Researcher: What is the target?

Modeller: It is the S1 motif domain of polyribonucleotide nucleotidyltransferase, an RNA-degrading enzyme, from Magnetococcus marinus. The binder is a nanobody.

Researcher: The target sequence is GQVYEGKVVRITDFGAFVNILPNKDGLVHISQLANRRVQNVTDVVKEGDVVTVKVLDVDRQGRVKLTMK

The starting nanobody is QVQLQESGGGLVQAGGSLRLSCAASGGTSGIDEMAWFRQAPGKAREFAAGIYWRSGSTDYEDSVKGRFTISRDNAKNTMYLQMNSLKPEDTAVYYCAALVYSGSGSSSSGGYTVYWGKGTQVTVSS

This is the structural model for those sequences.
């Protein structure tokens, strides 16, 4: 549940990667970008945006899942 | 390199059902998530349903929730989409996509690649 301000560093069709700490990126899945239907990731965010995100989960390999909801 | 092959598309009357399959082959050990996207005529391709490959957790776009069920068979590296209560608005080319990580366990967005299938047509007649 930790909250970060992070920078969007990469856009994919699955979501946006956000840098939350030095050398630590997490994925905001397309389903987690807004409380509304999102057709394209770029409708909500673009590379370089600073966004507020909350950690949903960290998997066994240390990969971070984030939300903007 | 991951190759994705869709099957199961076709013509169906409104209210009917179809089951799509997507078989993944090649370097599949890094698959993080697989998903179905769809593109209706004249519209942008949109996310429909996804499944996290190891956990089996699913996400659905609101317009398909309750009607579509995504599932996977890890042993066969195959994802399925059961589509029930089909509507003419579901008419689209359905694409299989895979988010694949080939880097270390440290979080780095540069280690992810998205792979796409060629798509399968679903047509729902009224």
């Amino acid at each position: 549940g930790q909250v970060y301000e992070g920078k969007v560093v990469r856009i994919t069709d699955f979501g946006a990667f956000v840098n939350i700490l030095p050398n630590k990126d997490g994925l905001v899945h397309i389903s987690q970008l807004a409380n509304r239907r999102v057709q394209n990731v770029t409708d909500v965010v673009k590379e370089g945006d600073v966004v507020t995100v909350k950690v949903l989960d960290v998997d066994r390999q240390g990969r971070v899942k984030l939300t903007m909801k | 390199q991951v190759q994705l092959q869709e099957s199961g598309g076709g013509l169906v009357q409104a209210g009917g059902s179809l089951r799509l399959s997507c078989a993944a082959s090649g370097g599949t050990s890094g698959i993080d998530e697989m998903a179905w996207f769809r593109q209706a005529p004249g519209k942008a391709r949109e996310f429909a349903a996804g499944i996290y490959w190891r956990s089996g957790s699913t996400d659905y776009e609101d317009s398909v929730k309750g009607r579509f069920t995504i599932s996977r068979d890890n042993a066969k590296n195959t994802m399925y989409l059961q589509m029930n209560s089909l509507k003419p608005e579901d008419t689209a080319v359905y694409y299989c996509a895979a988010l694949v990580y080939s880097g270390s366990g440290s979080s780095s967005s540069g280690g992810y690649t998205v792979y796409w299938g060629k798509g399968t047509q679903v047509t729902v007649s009224s």

Where is the site?

Modeller: It spans target strands bearing Arg10, Phe17, His29, Arg63 and Lys65, and loops bearing Asp13, Phe14 and Arg37. Both chains are numbered sequentially, with no antibody scheme. All structures and binding effects here are computed, and only experiments could confirm them.

Researcher: What happens with the binder's aspartate 32 to tyrosine in CDR1, together with leucine 99 to threonine in CDR3?

Modeller: The mutant is predicted to bind far worse than the starting design. Asp32 forms a salt bridge with target Arg63, and Leu99 rests against target Phe14. The mutant has no reliable pose, and either substitution could be responsible.

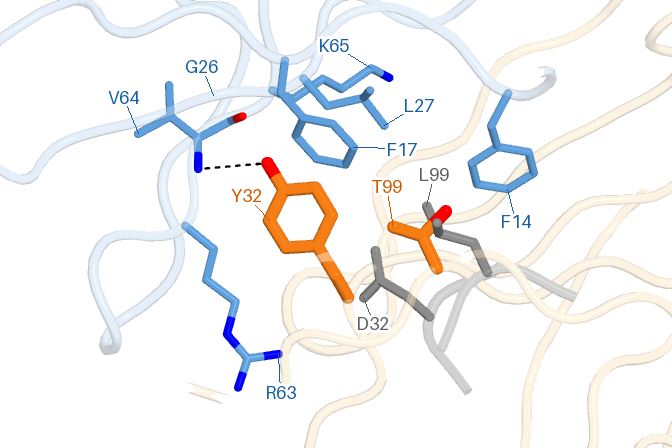
Aspartate 32 to tyrosine and leucine 99 to threonine near target Phe14 and Arg63, with old side chains gray, new ones orange and target residues blue. Only one of the repeated predictions is pictured each time, with dashes for its possible hydrogen bonds; the text counts only contacts that most of the models share.

Researcher: And valine 114 to histidine, in CDR3?

Modeller: Predicted binding is worse. Val114 also lies against target Phe14, and a larger, polar ring may suit that greasy contact poorly, though the mutant's placement is too uncertain to tell.

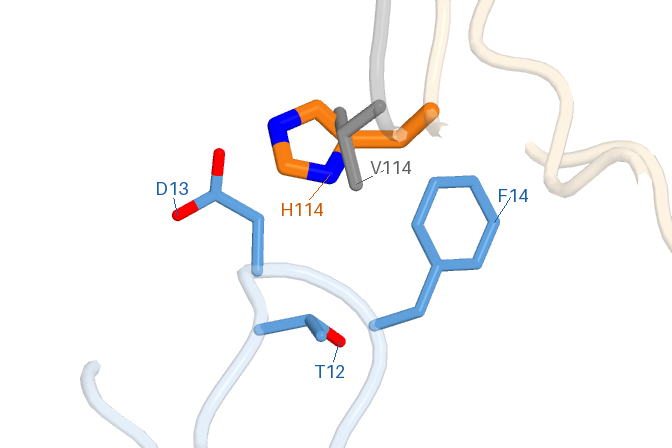
Valine 114 to histidine beside target Thr12, Asp13 and Phe14.

Researcher: What about tyrosine 52 to serine, in CDR2?

Modeller: That is predicted to bind much worse. Tyr52 leans on target Lys65, and serine is probably too short to replace the ring. No dependable pose emerges, and the starting design stays in place.

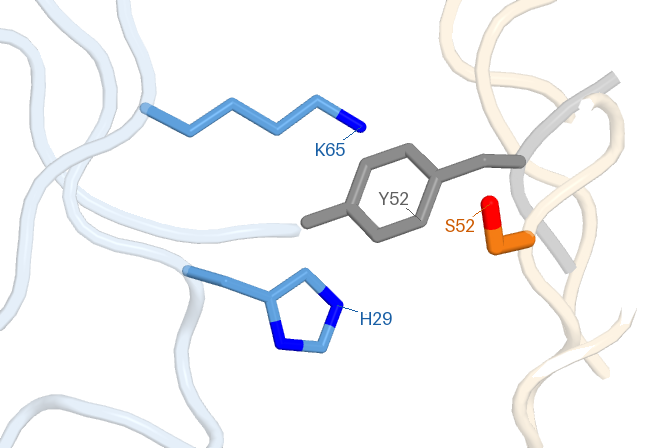
Tyrosine 52 to serine near target His29 and Lys65.

Researcher: Take serine 109 to proline with glycine 110 to serine, both in CDR3.

Modeller: This mutant is predicted to bind better and becomes the best design so far. Pro109 gives up serine's hydrogen bonds to target Asp25 but keeps the backbone bond to Arg10, and nestles against the target's Val9, Arg10, Phe17 and Asp25. Position 110 only grazes Arg10 before and after. Both substitutions could stiffen the loop, so neither gets sole credit.

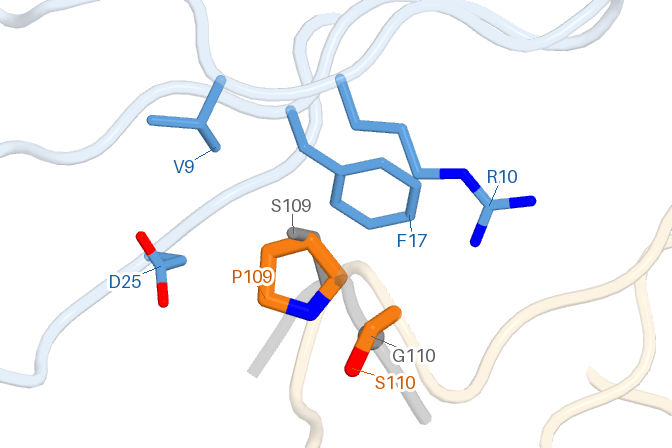
Serine 109 to proline and glycine 110 to serine by target Val9, Arg10, Phe17 and Asp25.

Researcher: From there, what does proline 109 to phenylalanine do?

Modeller: It is expected to bind worse. Phe109 retains the backbone bond and the packing with the target's Val9, Arg10 and Phe17, but loses touch with Asp25. Proline's compact shape or rigidity seems more useful here than extra hydrophobic surface.

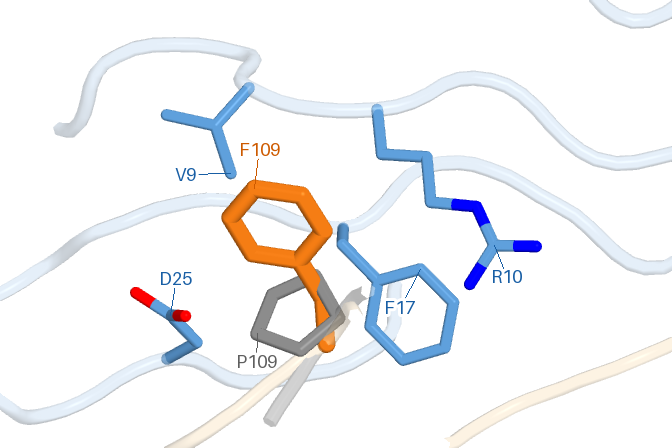
Proline 109 to phenylalanine among target Val9, Arg10, Phe17 and Asp25.

Researcher: How about glutamate 33 to methionine, in CDR1?

Modeller: The prediction is worse binding. Glu33 lies against target Phe14 and hydrogen bonds to target His29. Methionine touches both, plus target Leu27, but loses the hydrogen bond, which the added packing apparently cannot repay.

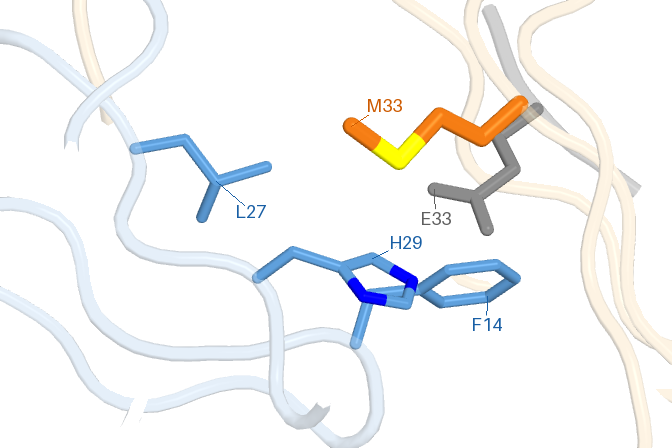
Glutamate 33 to methionine beside target Phe14, Leu27 and His29.

Researcher: And aspartate 32 to tyrosine on its own?

Modeller: It is predicted to bind better, so it joins Pro109 and Ser110 in the best design so far. The salt bridge to target Arg63 gives way to packing against that residue. An aromatic ring can lie along arginine, and removing an acid near target Asp59 may also help. This casts suspicion on Thr99 in the earlier pair, although the background differs.

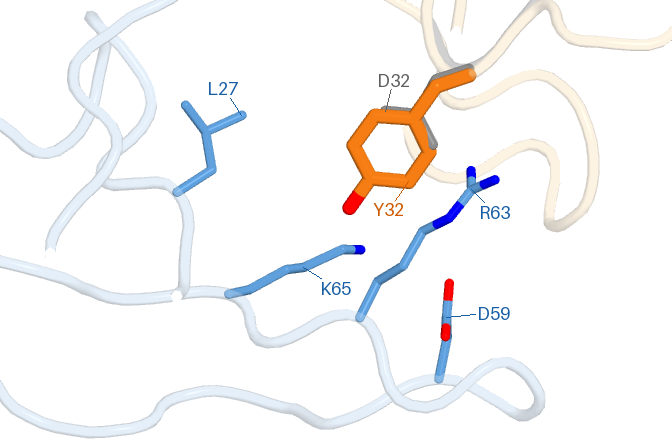
Aspartate 32 to tyrosine near target Leu27, Asp59, Arg63 and Lys65.

Researcher: What does tyrosine 101 to arginine do in CDR3?

Modeller: Binding is predicted to be far worse. Tyr101 has no persistent contact with the target, while arginine brings a positive charge near target Arg63. Repulsion could contribute, as could losing the ring's support within the loop.

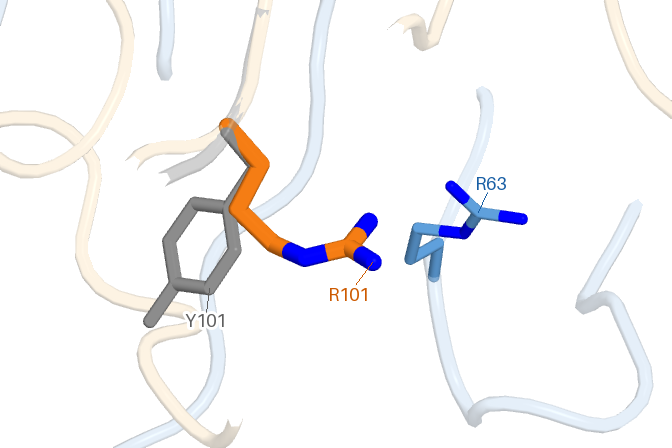
Tyrosine 101 to arginine near target Arg63.

Researcher: Suppose we change tyrosine 32 to threonine.

Modeller: The mutant is predicted to bind worse than the best design so far. Threonine still touches target Arg63, but presumably covers less of it. Being uncharged does not seem to be enough here.

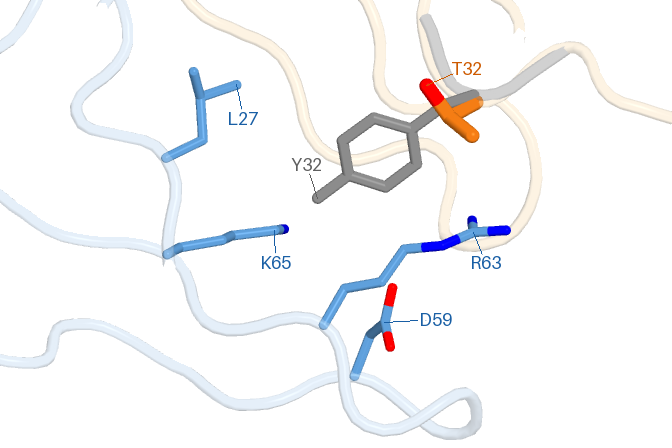
Tyrosine 32 to threonine near target Leu27, Asp59, Arg63 and Lys65.

Researcher: What about tyrosine 52 to glutamate?

Modeller: Worse binding is predicted, even though glutamate forms a salt bridge with target Lys65 in place of the ring's packing. An exposed charge pair competes with water and may be worth less than the contact it replaces.

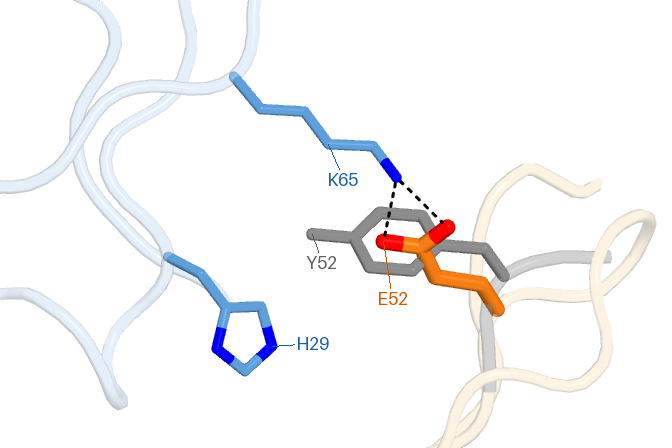
Tyrosine 52 to glutamate near target His29 and Lys65.

Researcher: And tyrosine 52 to methionine?

Modeller: That too is expected to bind worse. Methionine only brushes target Lys65, which suggests that a flexible hydrophobic chain is a poor stand-in for a flat ring.

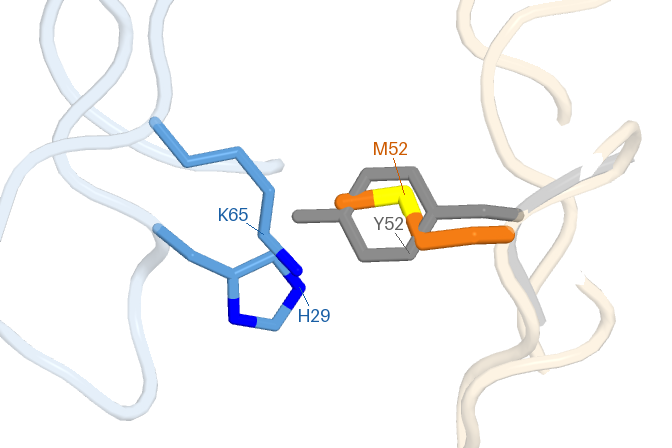
Tyrosine 52 to methionine near target His29 and Lys65.

Researcher: How does tyrosine 112 to arginine fare, in CDR3?

Modeller: It is predicted to bind far worse. Tyr112 sits against target Phe17, and its backbone hydrogen bonds to target Arg10. The mutant cannot be placed with confidence, but trading an aromatic contact for a positive charge near Arg10 is a plausible cause.

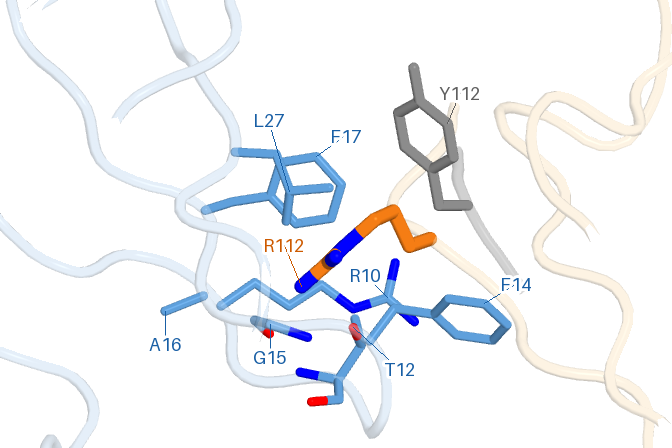
Tyrosine 112 to arginine, laid onto the earlier design's pose, near target Arg10, Phe14 and Phe17.

Researcher: What about glutamate 33 to aspartate?

Modeller: Predicted binding is much worse. Aspartate keeps the charge and the contact with target Phe14, but loses both the packing and the hydrogen bond to target His29. It is one carbon shorter, so reach probably matters. Other contacts shift too, and binder Arg54 comes near the like-charged target Arg63.

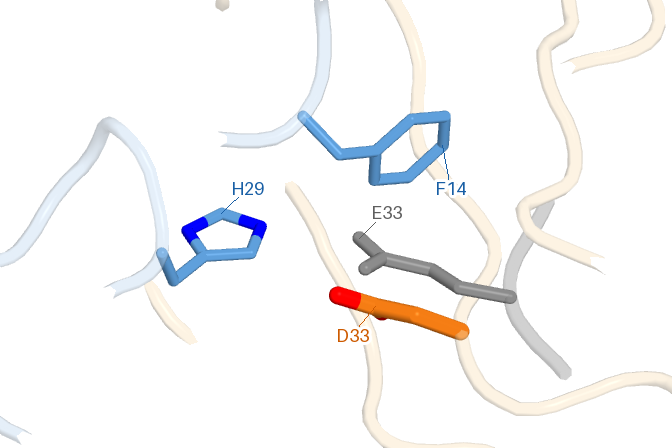
Glutamate 33 to aspartate beside target Phe14 and His29.

Researcher: Take glutamate 33 to isoleucine with leucine 99 to phenylalanine.

Modeller: The pair is predicted to bind far worse, and its pose is unresolved. Isoleucine cannot supply the hydrogen bond to target His29, and phenylalanine may crowd target Phe14, where leucine fits. Their effects cannot be separated.

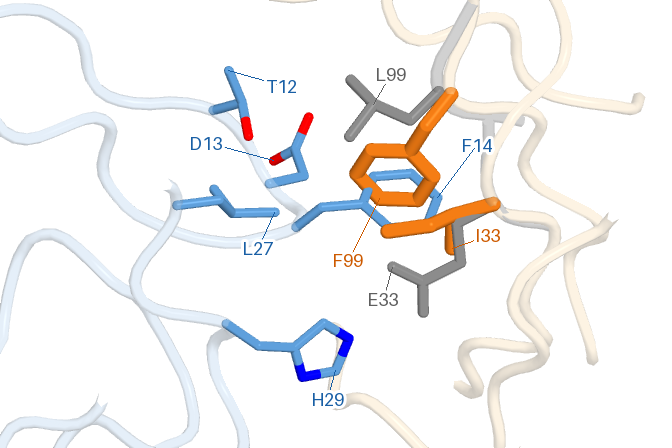
Glutamate 33 to isoleucine and leucine 99 to phenylalanine, laid onto the earlier design's pose, near target Phe14, Leu27 and His29.

Researcher: And arginine 54 to tyrosine in CDR2, with leucine 99 to tyrosine?

Modeller: Far worse binding is predicted here as well. The substitutions remove a positive charge near target Arg60 and enlarge a residue that meets target Phe14. With no trustworthy pose, this mutant alone cannot show which is at fault.

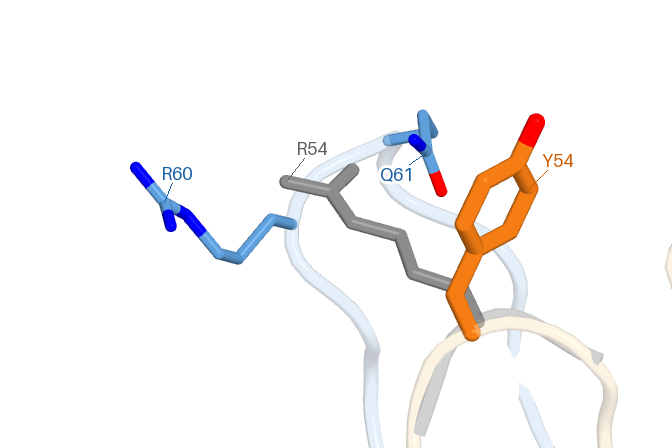
Arginine 54 to tyrosine, laid onto the earlier design's pose, near target Arg60 and Gln61.

Researcher: What does arginine 54 to tyrosine do alone?

Modeller: It is predicted to bind about the same, so Arg54 stays. The like-charge pairing with target Arg60 disappears, but tyrosine finds no lasting contact. That points to Tyr99 as the problem in the pair, perhaps because it is too bulky.

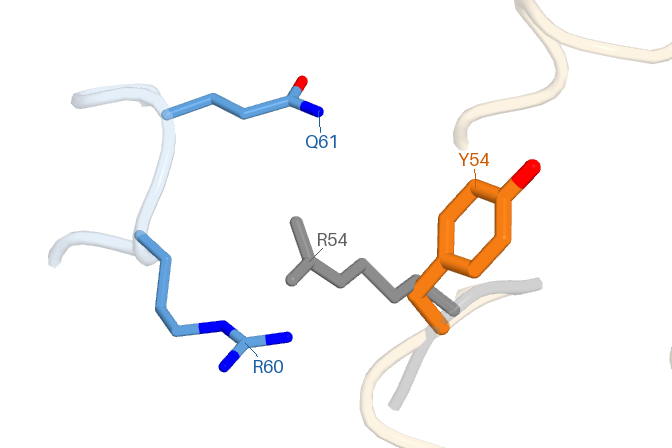
Arginine 54 to tyrosine near target Arg60 and Gln61.

Researcher: What about tyrosine 52 to phenylalanine?

Modeller: Predicted binding is essentially unchanged, and Tyr52 is kept. Phenylalanine preserves the packing with target Lys65 and also meets target His29. Set beside serine, glutamate and methionine, this suggests that the ring matters and the hydroxyl is dispensable.

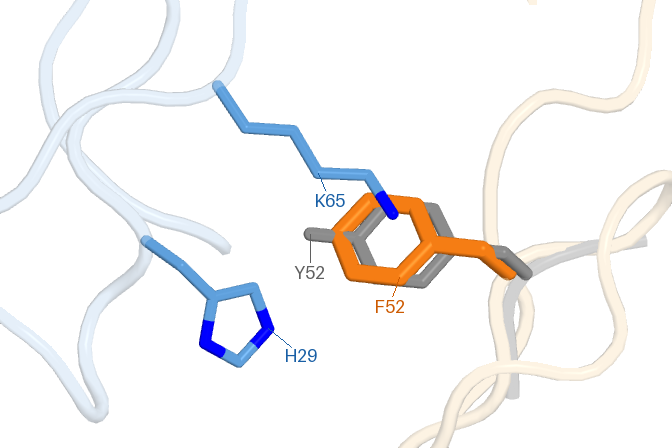
Tyrosine 52 to phenylalanine near target His29 and Lys65.

Researcher: And tyrosine 101 to valine?

Modeller: The mutant is expected to bind far worse. Valine merely grazes target Arg63, and tyrosine has no stable contact to lose, so the contacts do not explain it. Since neutral valine also does badly, repulsion cannot be the whole story at this position. Tyr101 may help shape CDR3.

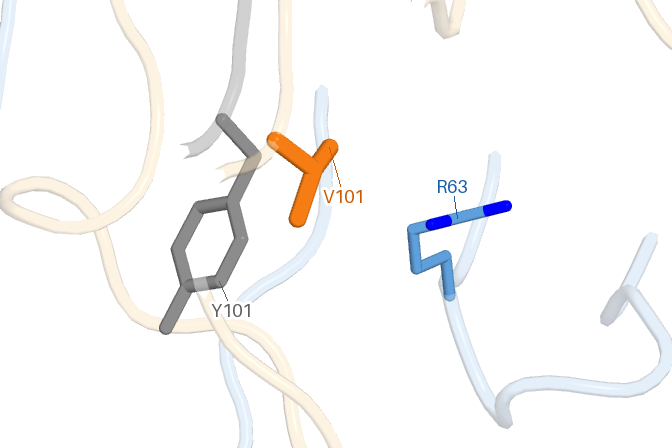
Tyrosine 101 to valine near target Arg63.

Researcher: How about serine 107 to tyrosine, in CDR3?

Modeller: It is predicted to bind better and becomes the best design so far. Serine hardly reaches target Arg63, whereas tyrosine lies against both Arg63 and target Gln61. The larger ring probably fills space that serine leaves open.

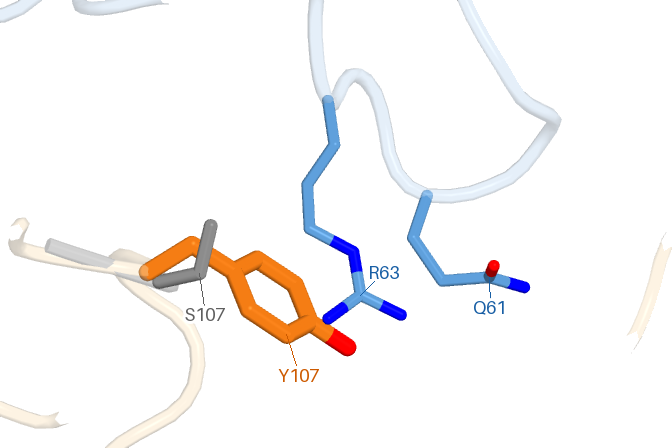
Serine 107 to tyrosine beside target Gln61 and Arg63.

Researcher: Which design is best overall?

Modeller: The one combining aspartate 32 to tyrosine, serine 107 to tyrosine, serine 109 to proline and glycine 110 to serine. It is predicted to bind far better than the starting design, with a confidently modelled interface.

Its sequence is QVQLQESGGGLVQAGGSLRLSCAASGGTSGIYEMAWFRQAPGKAREFAAGIYWRSGSTDYEDSVKGRFTISRDNAKNTMYLQMNSLKPEDTAVYYCAALVYSGSGSYSPSGYTVYWGKGTQVTVSS

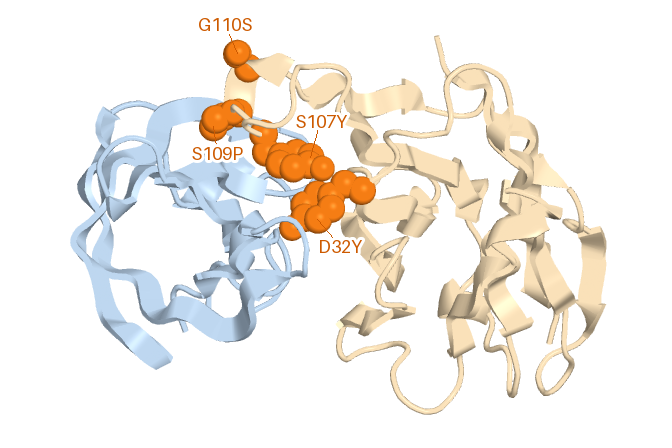
The whole final complex, with the target pale blue, the binder pale orange and side chains that differ from the start as orange spheres.

Researcher: So what does this target want from a binder?

Modeller: The predictions favor aromatic rings against its long, positively charged side chains: binder Tyr32 and Tyr107 at target Arg63, and tyrosine or phenylalanine at binder position 52 against target Lys65. Target Phe14 is enclosed by the binder's Ala35, Phe37, Ala97, Leu99 and Val114, while binder Glu33 has the length and polarity to hydrogen bond to target His29.

Binder Pro109, carried with Ser110, and Tyr112 cover target Phe17 and make backbone hydrogen bonds to target Arg10. The framework's Glu46 and Glu61 form salt bridges with target Arg37, though no substitution tests them.

The predictions argue against losing the rings at binder positions 32, 52, 101 and 112, shortening Glu33 or making it hydrophobic, and putting phenylalanine at 109 or histidine at 114. Leu99 also looks best left alone, although it changes only in paired substitutions. At target Arg63 and Lys65, they favor a well-placed ring over an acid that offers a salt bridge.